# Binding the strands of CopZ

An exposed β-sheet poses a chemical problem: small hydrophobic side chains lie among acidic and basic ones, so a binder must bury the former without stranding the latter. The target here was the copper chaperone CopZ from Micrococcales. All structures and binding effects described here were computed, with none measured.

Target sequence: MTTVTTLNVTGMTCGHCASAVTSELKALDDVQDVSVELHAGGTSRVAVVSKLPLTEAPLRDAVDEAGYAVESVEVLENAVAAESSAQAPARQATHTLPIVEK

Starting binder: SKAEQEYLFNFAMGEADRLEAELMRIIKTRKFKSEDARSKYSFIVGVAFRNNRKQVRKNAKGSYDKMMEIIEDIYNTHDMMLAAISKNLVQ

In silico complex, binder last:
Amino acid sequence: MTTVTTLNVTGMTCGHCASAVTSELKALDDVQDVSVELHAGGTSRVAVVSKLPLTEAPLRDAVDEAGYAVESVEVLENAVAAESSAQAPARQATHTLPIVEK
Amino acid sequence: SKAEQEYLFNFAMGEADRLEAELMRIIKTRKFKSEDARSKYSFIVGVAFRNNRKQVRKNAKGSYDKMMEIIEDIYNTHDMMLAAISKNLVQ
């Protein structure tokens, strides 16, 4: 399951700021990728991709360690997929390959 | 087999590209409730599918079951993004 957590971060002004935040966030367990959309002088957008939902505290701590502040945290997860069955992946698997039956 | 791994790899990469392009077309052409929302989802969609393709590449020679799990994640990512984008469109 892919989870995207968006952080609104203040205080970042340059590419070195973005690299520092990225490094601290990537050091966390379960983080698969980090990207920064820099808005110098304002609130920058940071996306953290993980397999499982992340808790806020480690995210805030990582950004704070890099020297910046988290204004807000928004988690995007597939609540609809959690409610529906996984039938679509099974159908795609059936239509994707010749399947050797057991 | 090596042939199955190559087929699954190409399929997974193709689906990630196709689904990202679909979402990006919606983002570029539909009217959003705000331009901030359009900017946010353009960024998030790009990041999510970049990660999906990274997982496909890391597992190119992996098991059938692992690659199928990654393909499922690609479709779940698309569904999640489409639902979120739809809530932010006008109408």

This 91-residue minibinder, the first reference, met the target through helices 2 and 3. Each design changed the current reference and was compared with it. Residues belong to the binder unless marked as the target's.

## Ile26 to Leu, Gly46 to Pro, Ser86 to Lys

These changes were predicted to be tolerated, and the reference stood. None of the positions contacted the target steadily. Elsewhere, Ser39 gained a hydrogen bond to target Arg45, while Glu69 lost its salt bridge to target Lys51.

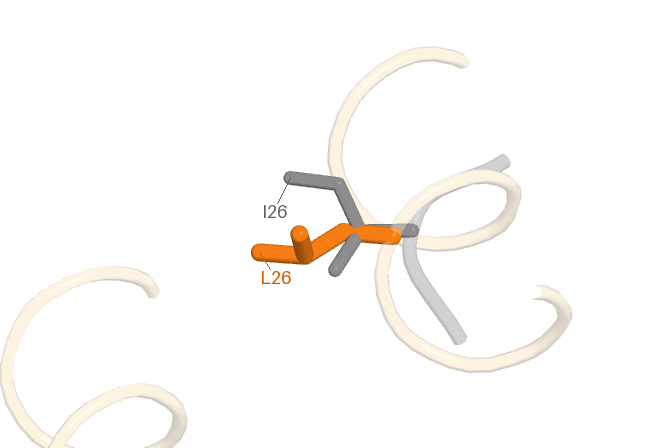
Ile26 to Leu, with the old side chain gray and the new orange; target residues, blue in close-ups, are too distant to appear. Throughout, dashed lines are the polar contacts of just the one model drawn; the text follows the consensus of the predictions, so the two can differ.

## Lys40 to Trp, Arg50 to Tyr, Tyr75 to Thr

This design was computed to be strongly unfavorable. On helix 2, Trp40 packed against target Thr6 and Arg45 but gave up the salt bridge to target Glu74. Tyr50 lost arginine's bonds to target Asp33 and Ser35, and Phe43 lost some packing. Aromatic bulk apparently could not replace charge pairing.

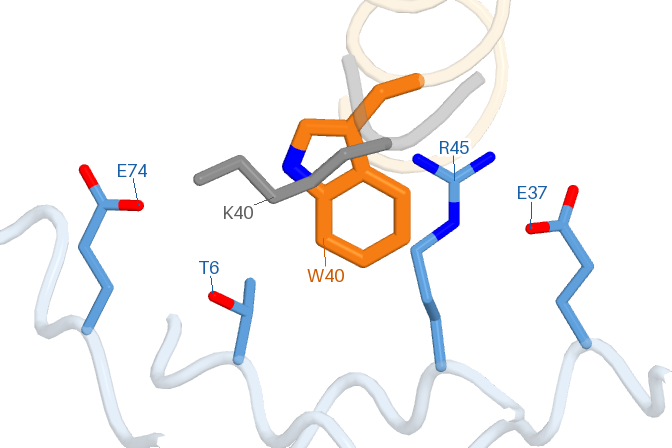
Lys40 to Trp, with target Thr6, Glu37, Arg45 and Glu74.

## Tyr7 to Leu, Asp36 to Gln, Phe43 to Asp, Glu69 to Trp

The prediction was severely damaging. Phe43 had lain across the target's strand from Ser35 to Glu37 and reached its Arg45 and Ala47. Asp43 paired with that arginine but put negative charge beside target Glu37. Positions 36 and 69 lost their salt bridges, and the binder shifted.

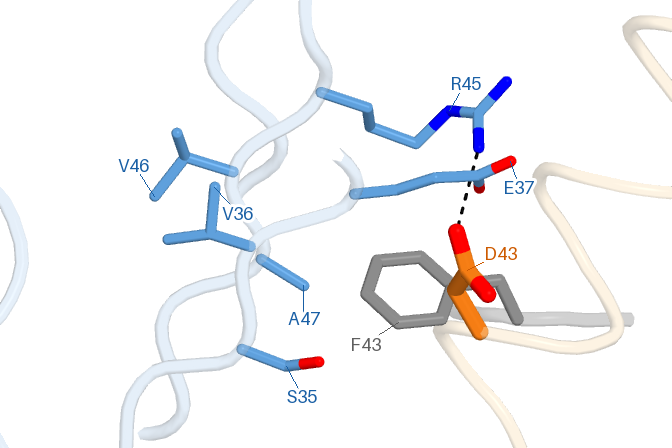
Phe43 to Asp, with target Ser35, Glu37, Arg45 and Ala47.

## Phe43 to Asp, Asn51 to Tyr, Tyr64 to Met

This combination was computed to be unfavorable. Asp43 hydrogen-bonded to target Ser35 but again sat near target Glu37, and the binder moved. Tyr51 exchanged a hydrogen bond to target Gln32 for broader packing. Both Asp43 designs suggested that a small acid replaced the ring poorly, though neither isolated it.

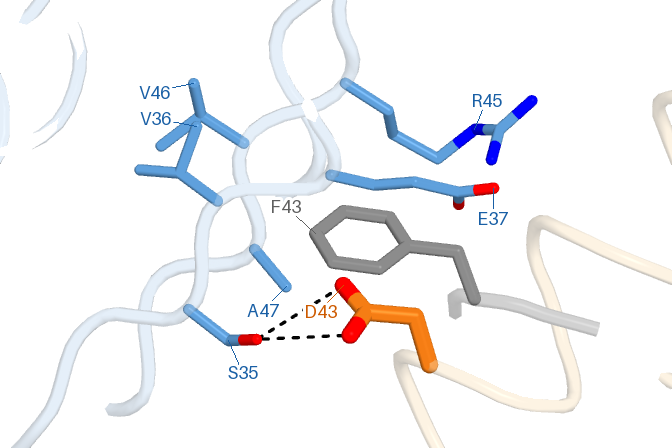
Phe43 to Asp, with target Ser35, Val36, Glu37 and Arg45.

## Tyr7 to Asp, Asn52 to Val, Glu69 to Asp, Tyr75 to Met

The set was predicted to be tolerated, leaving the reference in place. The shorter Asp69 lost the salt bridge to target Lys51, while Lys66 no longer crowded that same positive charge, so the effects may have cancelled. Met75 only grazed target Leu97.

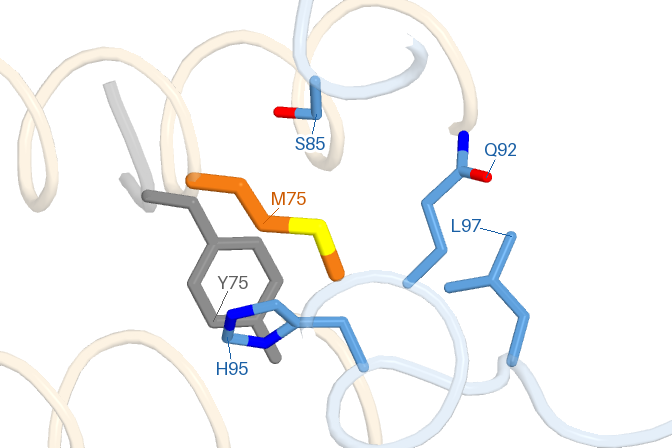
Tyr75 to Met, with target Gln92, His95 and Leu97.

## Leu8 to Ala, Glu72 to Ser, Asp79 to Leu, Met80 to Glu

These changes were predicted to be damaging. Met80 on helix 3 had packed against target Leu76, Glu77 and Asn78; Glu80 kept only the asparagine. A carboxylate probably suited this leucine and its acidic neighbor less well than methionine had.

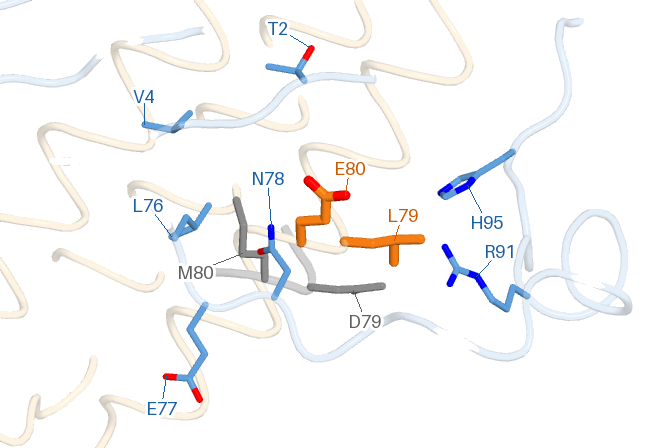
Met80 to Glu and Asp79 to Leu, with target Leu76, Glu77 and Asn78.

## Leu8 to Phe, Glu72 to Asp, Asp79 to Asn

The computed effect was neutral. Phe8 on helix 1 reached Leu97 in the target's tail, Asn79 brushed target Gln87, and the binder shifted, but the reference was not displaced.

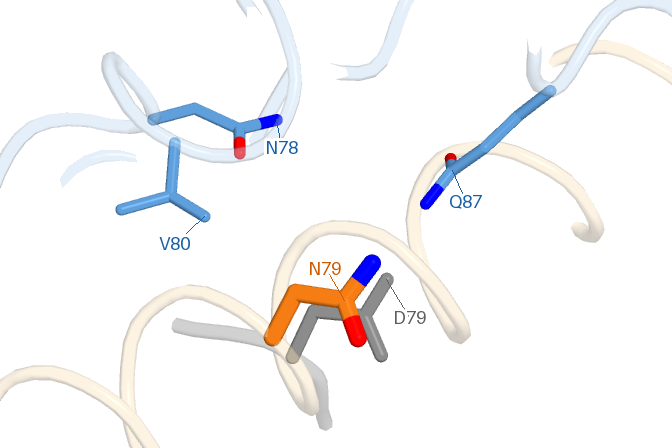
Asp79 to Asn, with target Asn78, Val80 and Gln87.

## Tyr7 to Phe, Val45 to Thr, Asn52 to Leu, Ser86 to Lys

This design was predicted to be advantageous and became the reference. Phe7, lacking tyrosine's hydroxyl, packed on target Pro98 and Val100, where Tyr7 had made no lasting contact. Thr45 and Lys86 stayed off the interface, and Leu52, like the asparagine, skimmed target Thr2. Ser39 bonded to target Arg45, as it had in the neutral first design. No single change could be credited.

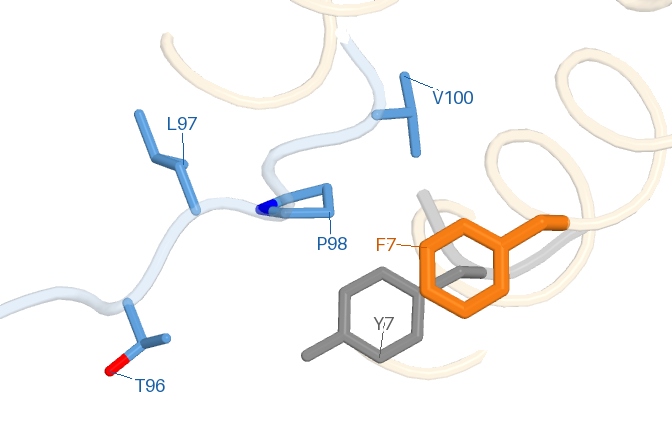
Tyr7 to Phe, with target Leu97, Pro98 and Val100.

## Phe43 to Leu, Ala48 to Phe, Arg50 to Lys

Together these were computed to be highly unfavorable. Leu43 no longer covered target Ser35 and Val36, although Phe48 added packing on target Thr2 and Val4. Lys50 kept the salt bridge to target Asp33 but not the hydrogen bond to target Ser35. Preserving hydrophobicity and charge seemed insufficient without the shapes of the ring and guanidinium group.

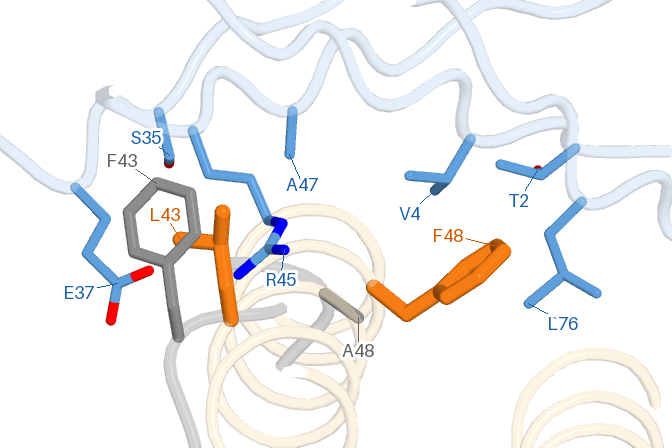
Phe43 to Leu and Ala48 to Phe, with target Thr2, Val4, Ser35 and Arg45.

## Phe7 to Ile, Lys40 to Glu, Tyr64 to Ser, Glu72 to Gln

Here the changes were predicted to be very damaging. Glu40 still lay against target Arg45 but faced target Glu74 with like charge, probably turning attraction into repulsion. Ile7 met target Ile99 instead of Pro98 and Val100, and positions 64 and 72 loosened their contact with the tail.

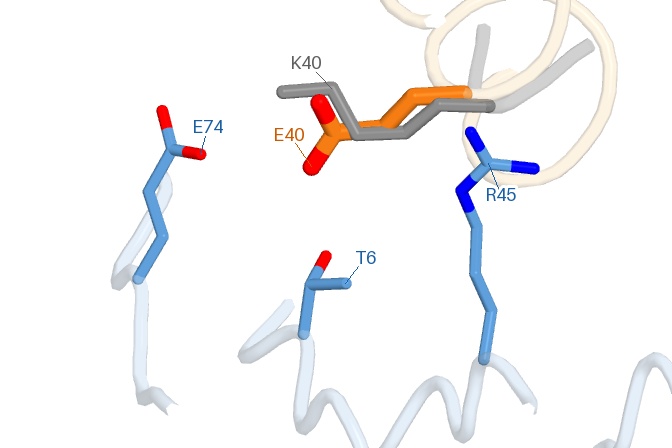
Lys40 to Glu, with target Thr6, Arg45 and Glu74.

## Ile44 to Leu, Leu52 to Tyr, Gln55 to Arg

This design was computed to be markedly unfavorable. Ile44 had packed on target Val4, which Leu44 merely brushed, suggesting that the branch position mattered. Arg55 gained a hydrogen bond to target Thr2, but Tyr52 lost touch with that residue and Asn51 lost its bond to target Gln32.

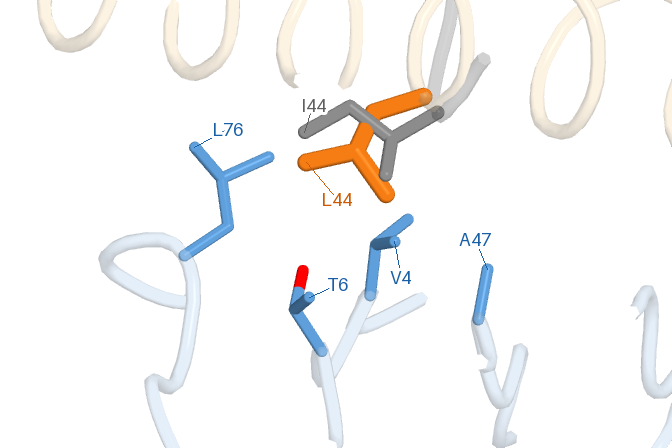
Ile44 to Leu, with target Val4, Thr6 and Ala47.

## Val56 to Thr, Met67 to Lys, Leu89 to Ile

The outcome was computed to be favorable, and these changes passed into a new reference. None of the positions contacted the target steadily, before or after, so their contacts did not explain the gain. Thr77 acquired a hydrogen bond to target Thr2, perhaps through a subtle adjustment of the helices.

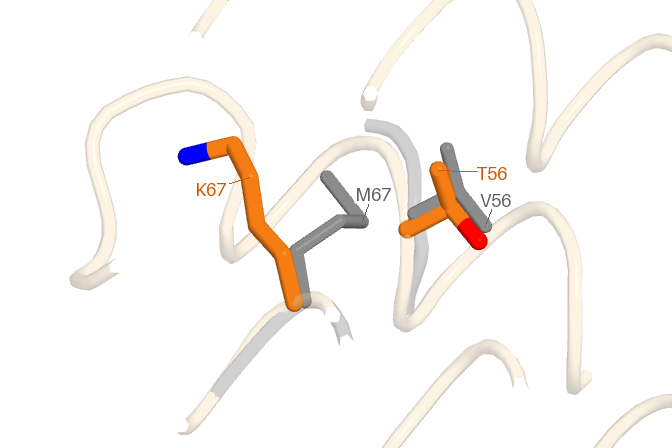
Val56 to Thr and Met67 to Lys, with no target residue near enough to draw.

## Phe7 to Ala, Phe11 to Met, Asp36 to Trp, Arg50 to Ile

This set was predicted to be damaging. Trp36 packed on target His39, Thr43 and Arg45 but sacrificed the salt bridge to that arginine. Ile50 lost contact altogether, and Lys54 took over target Asp33 as the binder shifted. The lost polar bonds probably mattered more than Phe7, which had no steady contact in this reference.

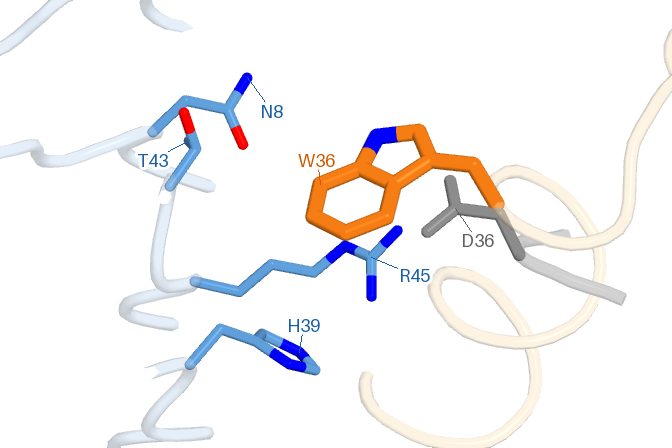
Asp36 to Trp, with target His39, Thr43 and Arg45.

## Leu8 to Tyr, Ala48 to Leu, Leu52 to Ala, Asp73 to Glu

The design was computed to be unfavorable, despite new packing by Tyr8 on target Leu97 and Leu48 on target Val4 and Val49. Asp73 had hydrogen-bonded to the backbone of target Met1 and Thr2. The longer Glu73 lost the Thr2 backbone bond, and Thr77 also released that residue, suggesting a need for precise spacing.

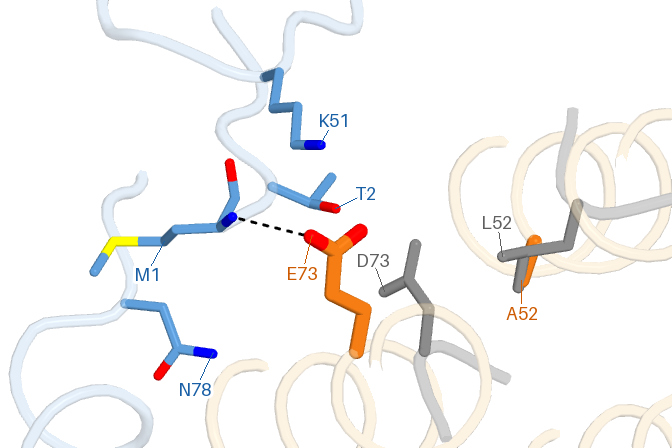
Asp73 to Glu and Leu52 to Ala, with target Met1 and Thr2.

## Tyr64 to Gln, Glu69 to Gln, Asp73 to Ser, Asn76 to Lys

These changes were predicted to be heavily damaging. Ser73 retained only the backbone bond to target Met1, and Lys76 left target Asn78 for that methionine. Lys54 and Thr77 lost hydrogen bonds too. Serine probably lacked the carboxylate's capacity to bridge the target's first residues.

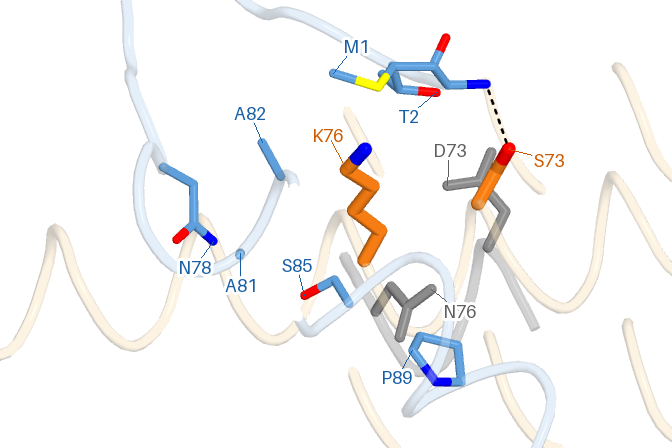
Asp73 to Ser and Asn76 to Lys, with target Met1, Thr2 and Asn78.

## Leu52 to Glu, Gln55 to Met, Tyr75 to Trp, His78 to Asn

The computed result was strongly unfavorable. Glu52 gained a hydrogen bond to target Thr2 while Thr77 lost its own, and Trp75 packed on target His95 where tyrosine had met target Leu97. These modest exchanges did not readily explain so large a decline.

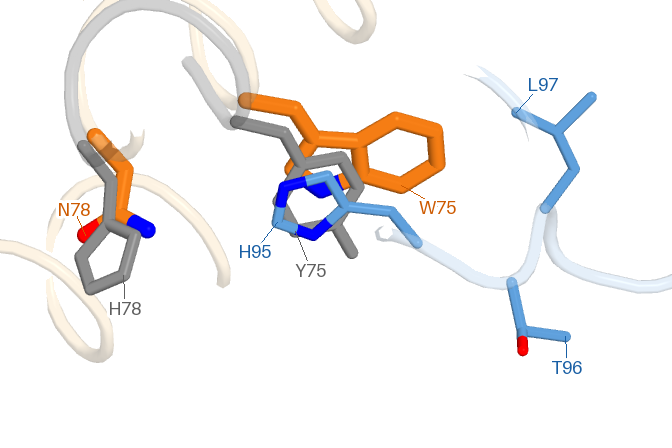
Tyr75 to Trp and His78 to Asn, with target His95, Thr96 and Leu97.

## What CopZ asked of a binder

The best design carried Phe7, Thr45, Leu52, Thr56, Lys67, Lys86 and Ile89. It was predicted to bind far better than the start, with a confidently modelled interface.

Final binder: SKAEQEFLFNFAMGEADRLEAELMRIIKTRKFKSEDARSKYSFITGVAFRNLRKQTRKNAKGSYDKKMEIIEDIYNTHDMMLAAIKKNIVQ

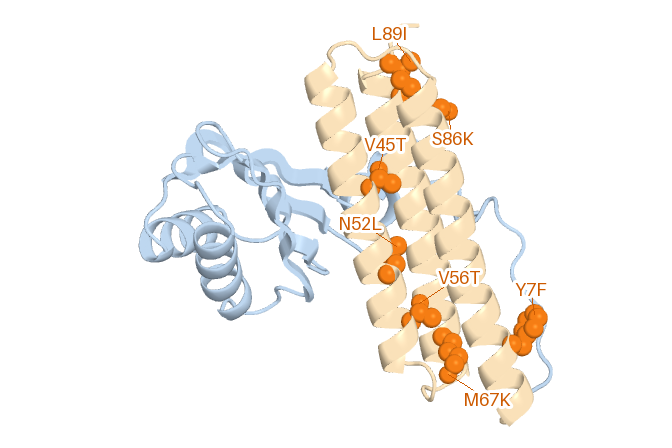
The final complex, with the target pale blue, the binder pale orange and changed side chains as orange spheres.

Because changes came in groups, individual preferences remained inferences. On helix 2, the predictions favored an aromatic ring at 43 across the strands and a β-branched hydrophobe at 44 on target Val4. Around them they favored matched polar partners: Asp36 and Ser39 for target Arg45, Lys40 for target Glu74, Arg50 for target Asp33 and Ser35, and Asn51 for target Gln32. On helix 3, they favored a short acid at 73 and a hydroxyl at 77 for the target's N-terminus, and hydrophobic Met80, Met81 and Ala84 over target Leu76.

The predictions argued against acids at 40, 43 or 80, and against trading the salt bridges of helix 2 for bulk. Even conservative changes at 43, 44, 50 and 73 belonged to poorer designs, while the favored designs kept these side chains and varied the periphery.